Interface substitutions in an antibody Fv against a bacterial cupin

The starting design was an antibody Fv modelled against a bacterial cupin type-2 domain-containing protein, lying across several loops and the neighboring strands. All structures and binding effects described here came from prediction rather than measurement.

Target sequence: MKNVFTDIPDNLKDEQVQTLLQTDDFHVERIVSHGHCSPEGFWYDQEENEWVIVLKGSAGLRFGDQDGIFVLNPGDYLHIDRHRKHRVEWTDPGQNTIWLAVHYKDP

Starting design: VH: QVQLVQSGAEVKKPGASVKVSCKASGYNLRRIVIHWVRQAPGQGLEWMGYIPLGNRNINYHQNFKDRVTMTRDTSISTAYMELSRLRSDDTAVYYCARTRLSLSSFVRIDPWGQGTTVTVSS VL: DIVMSQSPSSLSASVGDRVTITCKSSQSLYDENINDNYLAWYQQKPGKSPKLLIYWADSRESGVPDRFSGSGSGTDFTLTISSLQPEDFATYYCQQSYVGFTFGQGTKLEIK

Predicted complex (target, then binder):
């Protein structure tokens, strides 16, 4: 039995990405951030769909097709269609933010 | 771990084009971003641009944007860099190198391919 | 582009020496949200690809000997080799990734 809240380094210089499950159809990752954000001018435009939930911490997302920042607190989730431009404006600088992300291809 | 293997050396005439390949072997291609960096003989490193393997956000350095095209074939985990209208001062070793697509900036460029020597001469 | 200036352009040193290479950026590389600097150091031996040594200004890449250390913040950064070994004679590059990507011109470290 494994736990998404364990085995996290004390000093996260880089965002940590760990594969939890991989199949031909989808990919599940645990992501741990601590103040990390998207580089200036960078927007994700992904080849796959993404479903993501914040389990701990907090983050702010911006979508290229909407004004404002979507704040995610623990338990908040959303679905990001492939090629929908988004960026992470901030992640909580005072604690780890733990995300669970599912990436999958169109049916 | 990601390994990057590049195509072999090329000799070209001025005005031609060259297309260099970079094959990535790795589990999570969604998070691979391929950078292209060149180094003329006796000179420093010059960043040319990047192409993610799982993202459409391609970025070219302004000095190359009119002559460079970066493409990919995800079915064989390969990135390509094509430089057109070659001049003698395009003679260089062309490297591909990887960053992981993460929330932090692309601060760790590792690993690097072995390099592809392109010689442009009349 | 953010200009990265290295000093010195070259230096000669003996095995066992302590060596310091500096790198200055034309603008700050510090990001207050991350509390860190978008600065990396690379080693390149003749005929070989660059090898990452340091990232985030002071974090040593896995497998890099602990005689290599990075320091600095904002616009001024330093790579230190505390006790030179024969395999350390190479060219060293700093590189910023705050806005785009720019390498310093390099510092060639030669055996005295």
């Amino acid at each position: 039995m494994k736990n998404v809240f364990t085995d996290i380094p004390d000093n996260l210089k880089d965002e940590q990405v760990q594969t939890l499950l991989q199949t031909d159809d989808f990919h599940v990752e645990r992501i741990v951030s601590h103040g990390h954000c998207s580089p200036e001018g960078f927007w994700y435009d992904q080849e796959e769909n993404e479903w993501v939930i914040v389990l701990k911490g907090s983050a702010g997302l911006r979508f290229g097709d909407q004004d404002g920042i979507f704040v995610l607190n623990p338990g908040d989730y959303l679905h990001i269609d492939r090629h929908r431009k988004h960026r992470v404006e901030w992640t909580d600088p005072g604690q780890n933010t733990i995300w669970l992300a599912v990436h999958y291809k169109d049916p | 771990q990601v390994q990057l293997v590049q195509s072999g050396a090329e000799v070209k005439k001025p005005g031609a084009s060259v297309k260099v390949s970079c094959k990535a072997s790795g589990y999570n291609l969604r998070r691979i971003v391929i950078h292209w960096v060149r180094q003329a003989p006796g000179q420093g490193l010059e960043w040319m641009g990047y192409i993610p393997l799982g993202n459409r956000n391609i970025n070219y350095h302004q000095n190359f944007k009119d002559r460079v095209t970066m493409t990919r074939d995800t079915s064989i985990s390969t990135a390509y860099m094509e430089l057109s209208r070659l001049r003698s001062d395009d003679t260089a070793v062309y490297y591909c190198a990887r960053t992981r697509l993460s929330l932090s900036s692309f601060v760790r460029i590792d690993p690097w391919g072995q390099g592809t020597t392109v010689t442009v001469s009349s | 582009d953010i200009v990265m200036s290295q000093s010195p352009s070259s230096l000669s040193a003996s095995v066992g020496d302590r060596v310091t290479i500096t790198c200055k950026s034309s603008q700050s590389l510090y990001d207050e949200n991350i509390n860190d600097n978008y600065l990396a150091w690379y080693q390149q031996k003749p005929g070989k690809s660059p090898k990452l040594l340091i990232y985030w200004a002071d974090s040593r890449e896995s497998g890099v000997p602990d005689r290599f250390s990075g320091s600095g913040s904002g616009t001024d950064f330093t790579l230190t080799i505390s006790s030179l070994q024969p395999e350390d004679f190479a060219t060293y590059y700093c590189q910023q990734s705050y806005v785009g990507f720019t390498f310093g011109q390099g510092t060639k470290l030669e055996i005295k």

Numbering is sequential along each chain, and antibody residues are marked heavy or light.

The heavy chain supplied most of the interface. In CDR-H3, heavy L103 sat among target E15, H36, C37, Y44, V88 and W99, while heavy L101 and F106 rested on target F42. CDR-H2 made hydrogen bonds along the backbone of target W43, D45 and E47. Heavy R30, R31, R72 and R108 formed salt bridges with target E48, E29, E47 and D14, respectively. The light chain mainly met target K13 and D14.

1. Heavy N55P with heavy S105A gave a large predicted loss against the starting design. Heavy N55 in CDR-H2 had lain against target Y44 and D45 and hydrogen-bonded to the D45 backbone, whereas heavy S105 in CDR-H3 had only grazed target C37 and P39. The variant could not be placed reliably. Proline cannot donate a hydrogen bond and restricts the backbone, which may have disturbed CDR-H2, but the substitutions were not tested separately.

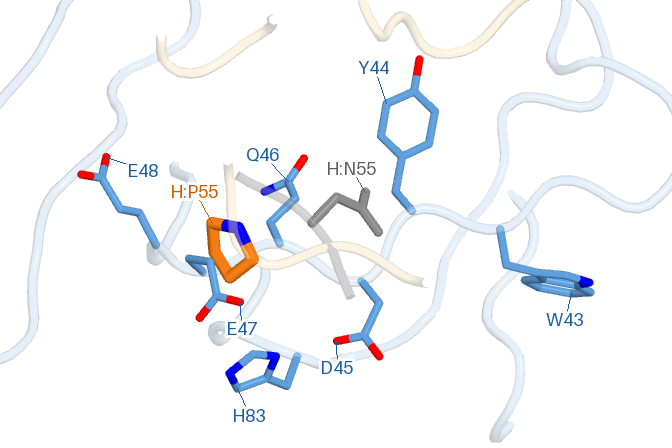
Heavy N55P laid onto the earlier design's pose, with the old side chain gray, the new one orange and target residues, including Y44, D45 and E47, blue. In every panel, a dashed line is a polar contact in that particular model; the text goes by what most predictions agree on, which may be fewer bonds.

2. Light N33R was predicted to boost binding, and this design became the current lead. The asparagine in CDR-L1 had scarcely reached target G35 and P93, while the longer arginine settled against target C37. Heavy S104 also gained contact with target D14 and a hydrogen bond to the backbone of target E15. These additions apparently outweighed the cost of bringing a positive charge near target R87.

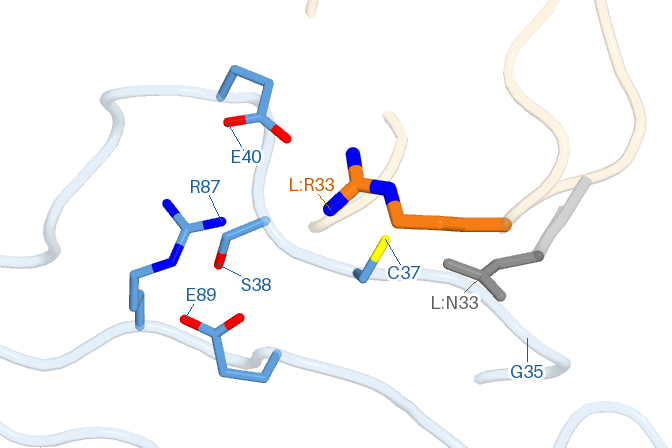
Light N33R with target G35, C37, S38 and R87.

3. The calculation strongly disfavored heavy R31H combined with heavy N55K. In the current lead, heavy R31 of CDR-H1 touched target V17 and formed a salt bridge with target E29, and heavy N55 held the backbone of target D45. No dependable pose emerged for the variant. A shorter, mostly neutral histidine would probably weaken the salt bridge, and lysine may have been too long for the backbone contact. Either could have been responsible.

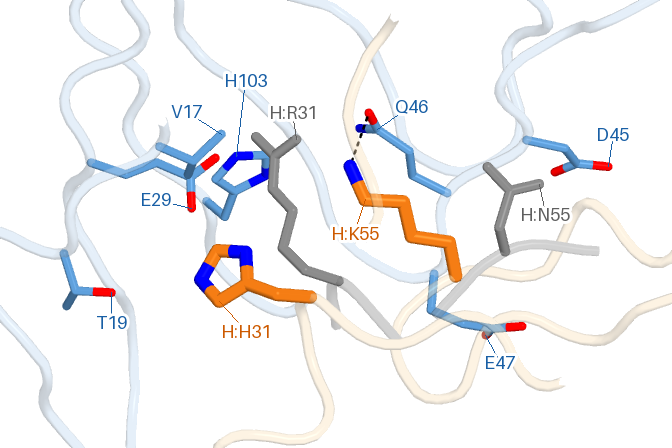
Heavy R31H and heavy N55K with target V17, E29, D45 and E47.

4. Heavy R30K was predicted to diminish binding. This CDR-H1 arginine had paired with target E48, hydrogen-bonded to target H27 and leaned on target H27 and H103. Lysine kept only the salt bridge. Charge alone therefore seemed insufficient here: arginine's flat guanidinium group can lie against rings and donate hydrogen bonds across a wider span than lysine's amine.

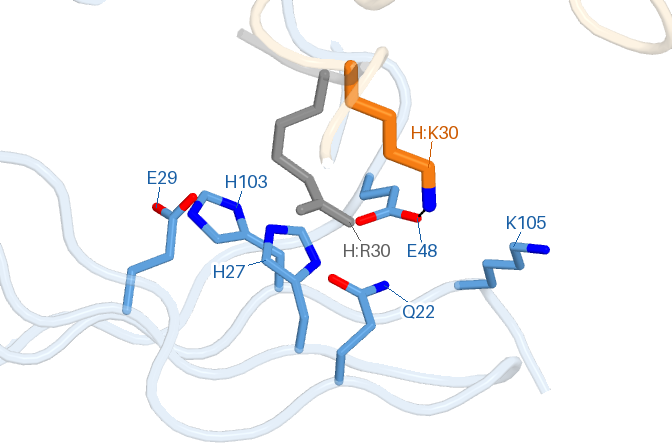
Heavy R30K with target H27, E48 and H103.

5. Heavy S104Q brought a predicted loss. The CDR-H3 serine had hydrogen-bonded to target D14 and the backbone of target E15. Glutamine touched target D14 and H36 but bonded to the backbone of target C37 instead. Nearby, heavy S102, F106 and R108 lost packing against target E15, P39 and D14, respectively, suggesting that the longer side chain had shifted the loop.

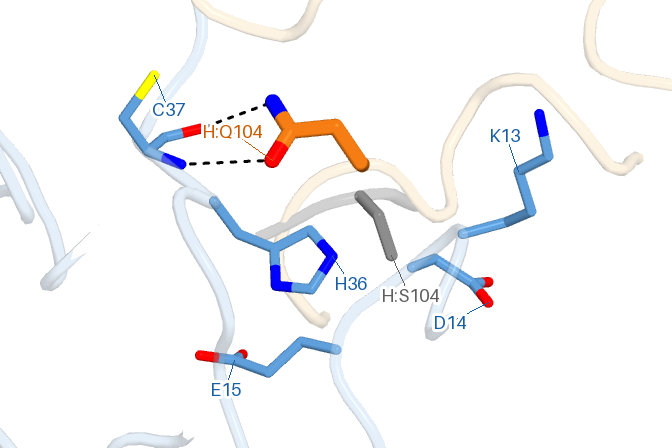
Heavy S104Q with target D14, E15, H36 and C37.

6. Pairing heavy Y50L with heavy L103W was predicted to diminish binding sharply. Heavy Y50 in CDR-H2 had only brushed target F42, but heavy L103 had been enclosed by target E15, H36, C37, S38 and V88. The variant had no trustworthy placement. Tryptophan was plausibly too bulky for that pocket, although a contribution from heavy Y50L could not be excluded.

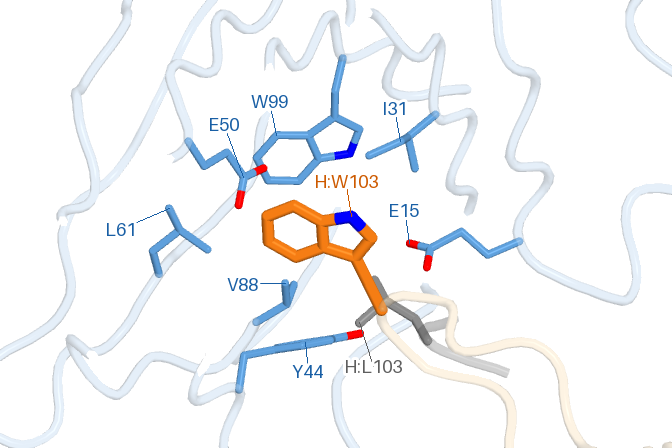
Heavy L103W with target E15, Y44, V88 and W99.

7. Heavy Y27N together with light R33Y was strongly disfavored by the calculation. Heavy Y27 in CDR-H1 had made marginal contact with target T19, and light R33 had rested on target C37. With the variant's position uncertain, there were no new contacts to interpret. The step removed the arginine favored earlier, but those modest old contacts did not explain the size of the loss.

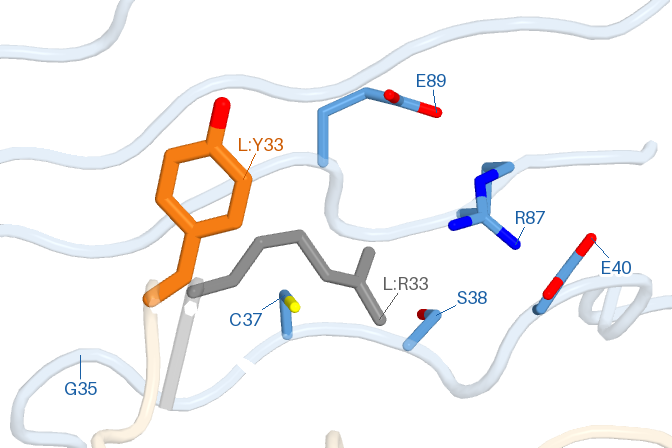
Light R33Y with target C37, S38, R87 and E89.

8. Light D36R plus light W56L produced a large predicted loss. Light D36 in CDR-L1 had formed a salt bridge with target K13, and arginine put a like charge there instead. Light W56 in CDR-L2 had covered that lysine and hydrogen-bonded to target D14, whereas leucine hardly touched the lysine and had no side-chain donor. Heavy N57, L103 and S104 also lost contacts. Both substitutions probably undermined the same patch, in unknown proportions.

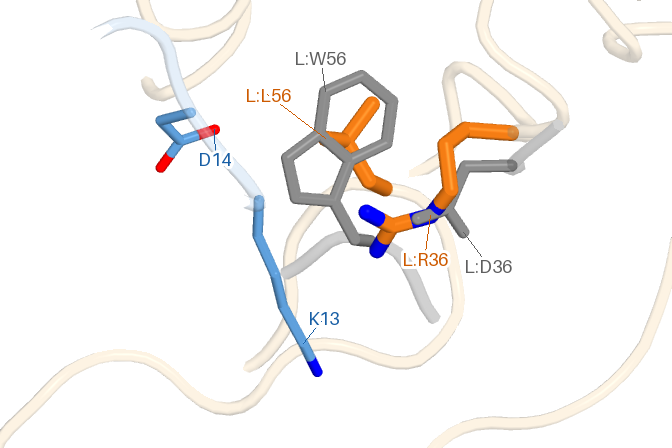
Light D36R and light W56L with target K13 and D14.

9. Heavy S104D was disfavored by the calculation. Aspartate gave up the serine's hydrogen bonds to target D14 and E15, touched target H36, and placed a negative charge close to target D14. Target K13 also traded its salt bridge with light D58 for a hydrogen bond with light S59. Replacing a donor with a carboxylate beside an acidic loop was the likely problem.

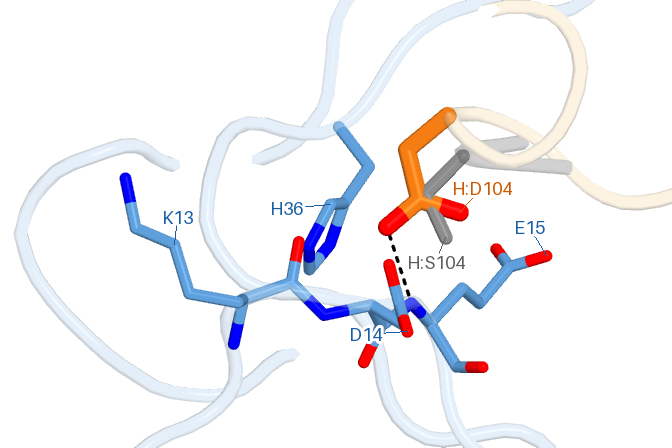
Heavy S104D with target K13, D14, E15 and H36.

10. Heavy G54H left predicted binding about the same and was not carried forward. Glycine and histidine made the same backbone-to-backbone hydrogen bond from CDR-H2 to target E47, which may explain why the side chain mattered little. Elsewhere, heavy Y50 and N57 gained contact with target F42 and W43, respectively, while heavy S104 exchanged its contacts with target D14 and E15 for a backbone bond to target C37.

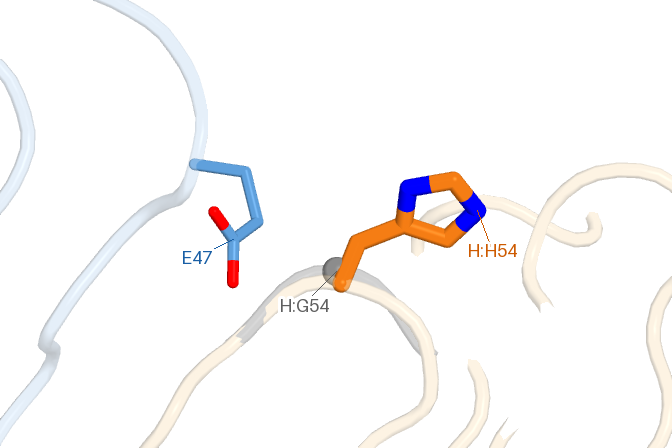
Heavy G54H with target E47.

11. Light W56E on its own led to a large predicted loss. The tryptophan had lain against target K13 and hydrogen-bonded to target D14, and without it no reliable pose was found. Glutamate might in principle pair with the lysine, but it lacks the broad ring and could repel the aspartate. In keeping with step 8, this site seemed to prefer an aromatic face with a hydrogen-bond donor.

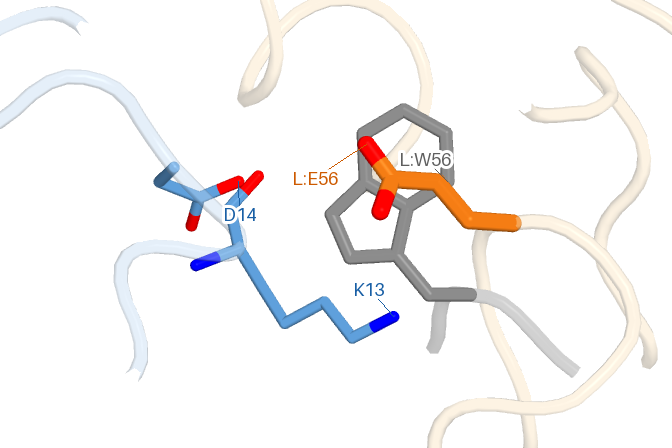
Light W56E with target K13 and D14.

12. Heavy N55D with light G100F gave a large predicted gain, and both joined light R33 in the current lead. Aspartate preserved the asparagine's contacts with target Y44 and D45, including a hydrogen bond to the D45 backbone. Light position 100, in CDR-L3, had no consistent target contact before or after. Heavy L103 gained a backbone-to-backbone bond with target E15 and light Y55 met target K13, while heavy N57, S102 and S104 lost contacts. These shifts did not clearly explain the gain. An indirect effect on loop shape was possible, and neither substitution could be credited alone.

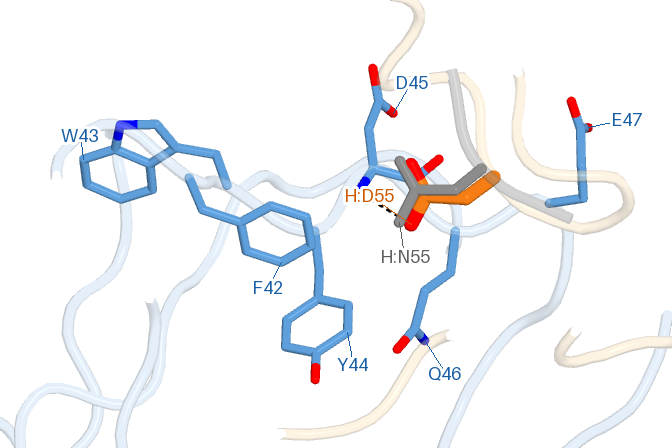
Heavy N55D with target Y44, D45, Q46 and E47.

13. Heavy D55G and the reversion light R33N were together predicted to diminish binding greatly. Glycine only skimmed target D45, Q46 and E47, without the aspartate's hydrogen bond. Light R33 had touched target C37 and bonded to the backbone of target S38, and asparagine did neither. Salt bridges from heavy R30 to target E48 and from heavy R56 to target D45 also disappeared. Step 2 suggested that the reversion accounted for some of the loss.

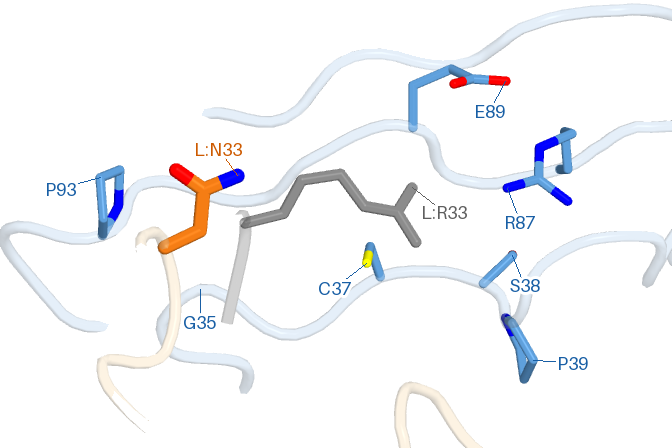
Light R33N with target G35, C37, S38 and P93.

14. The calculation strongly disfavored heavy D55A with heavy L103D. Alanine lost the aspartate's hold on target Y44 and D45, and heavy R56 again lost its salt bridge. Heavy D103 stayed in the leucine's pocket and hydrogen-bonded to target S38 and Y44, but sat close to target E15. Burying a carboxylate beside another may have cost more than the new bonds repaid, though that effect was not isolated.

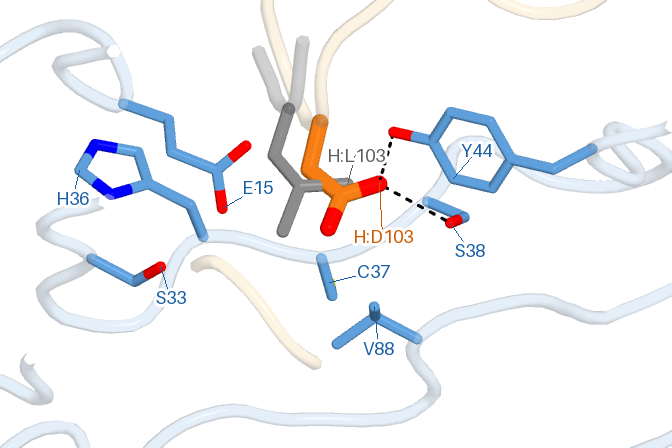
Heavy L103D with target E15, S38, Y44 and V88.

15. Combining heavy D55M with heavy S104L resulted in a large predicted loss. Methionine spread over target F42, Y44, D45 and Q46 but lacked the hydrogen bond to the D45 backbone. Leucine added target C37 to the serine's contact with target H36. Meanwhile, heavy R56 lost its salt bridge, and heavy L103 lost its backbone pairing with target E15 and its contact with target S38. Extra nonpolar contact apparently did not compensate.

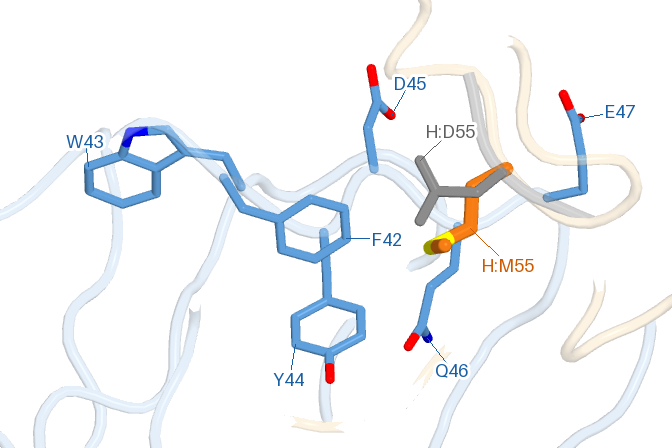
Heavy D55M with target F42, Y44, D45 and Q46.

16. Heavy S104T was roughly neutral in the calculation, so the current lead kept serine. Threonine retained contact with target H36, reached target D14 and E15, and hydrogen-bonded to the E15 backbone. Gains elsewhere, including a salt bridge from light D58 to target K13, came with losses at heavy L103 and light Y55. A small hydroxyl side chain seemed to suit this position better than the others tried.

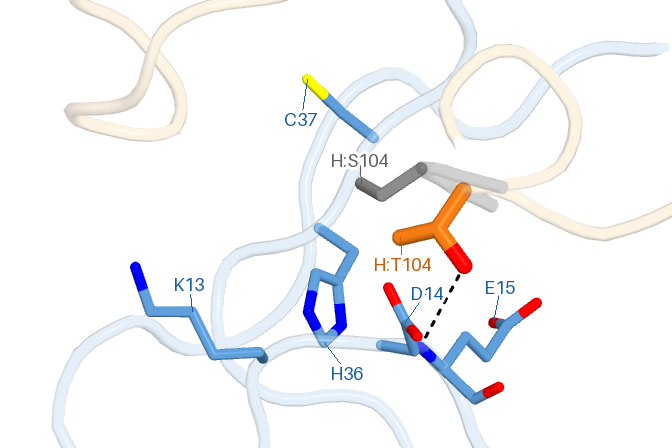
Heavy S104T with target D14, E15 and H36.

The best design overall came from step 12 and carried heavy N55D, light N33R and light G100F. It showed a large predicted gain over the start, with a confidently modelled interface.

Final design: VH: QVQLVQSGAEVKKPGASVKVSCKASGYNLRRIVIHWVRQAPGQGLEWMGYIPLGDRNINYHQNFKDRVTMTRDTSISTAYMELSRLRSDDTAVYYCARTRLSLSSFVRIDPWGQGTTVTVSS VL: DIVMSQSPSSLSASVGDRVTITCKSSQSLYDERINDNYLAWYQQKPGKSPKLLIYWADSRESGVPDRFSGSGSGTDFTLTISSLQPEDFATYYCQQSYVFFTFGQGTKLEIK

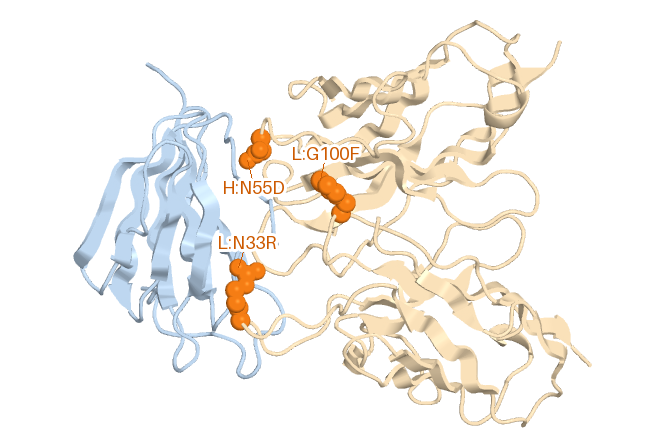
The whole final complex, with the target pale blue, the binder pale orange and the side chains that differ from the start as orange spheres.

For this target, the predictions favored a binder that combined a fitted hydrophobic center with backbone hydrogen bonds and complementary charges. Leucine suited heavy position 103, in the pocket by target Y44 and V88, with heavy L101 and F106 covering target F42. Arginines met the surrounding acids, and at heavy position 30 lysine was a poorer replacement. Around target K13 and D14, the preferred arrangement was tryptophan at light position 56 with an acid at light position 36, the tryptophan having the more direct support.

The predictions also favored arginine at light position 33, serine or threonine at heavy position 104, and a short polar residue at heavy position 55 able to bond to the backbone of target D45, ideally aspartate accompanied by light F100. Heavy position 54 tolerated histidine. The clearest things to avoid were acids facing target D14 and the longer glutamine at heavy position 104. Bulk or charge at heavy position 103, and anything tried beyond asparagine or aspartate at heavy position 55, also looked unfavorable, although that evidence came only from paired substitutions.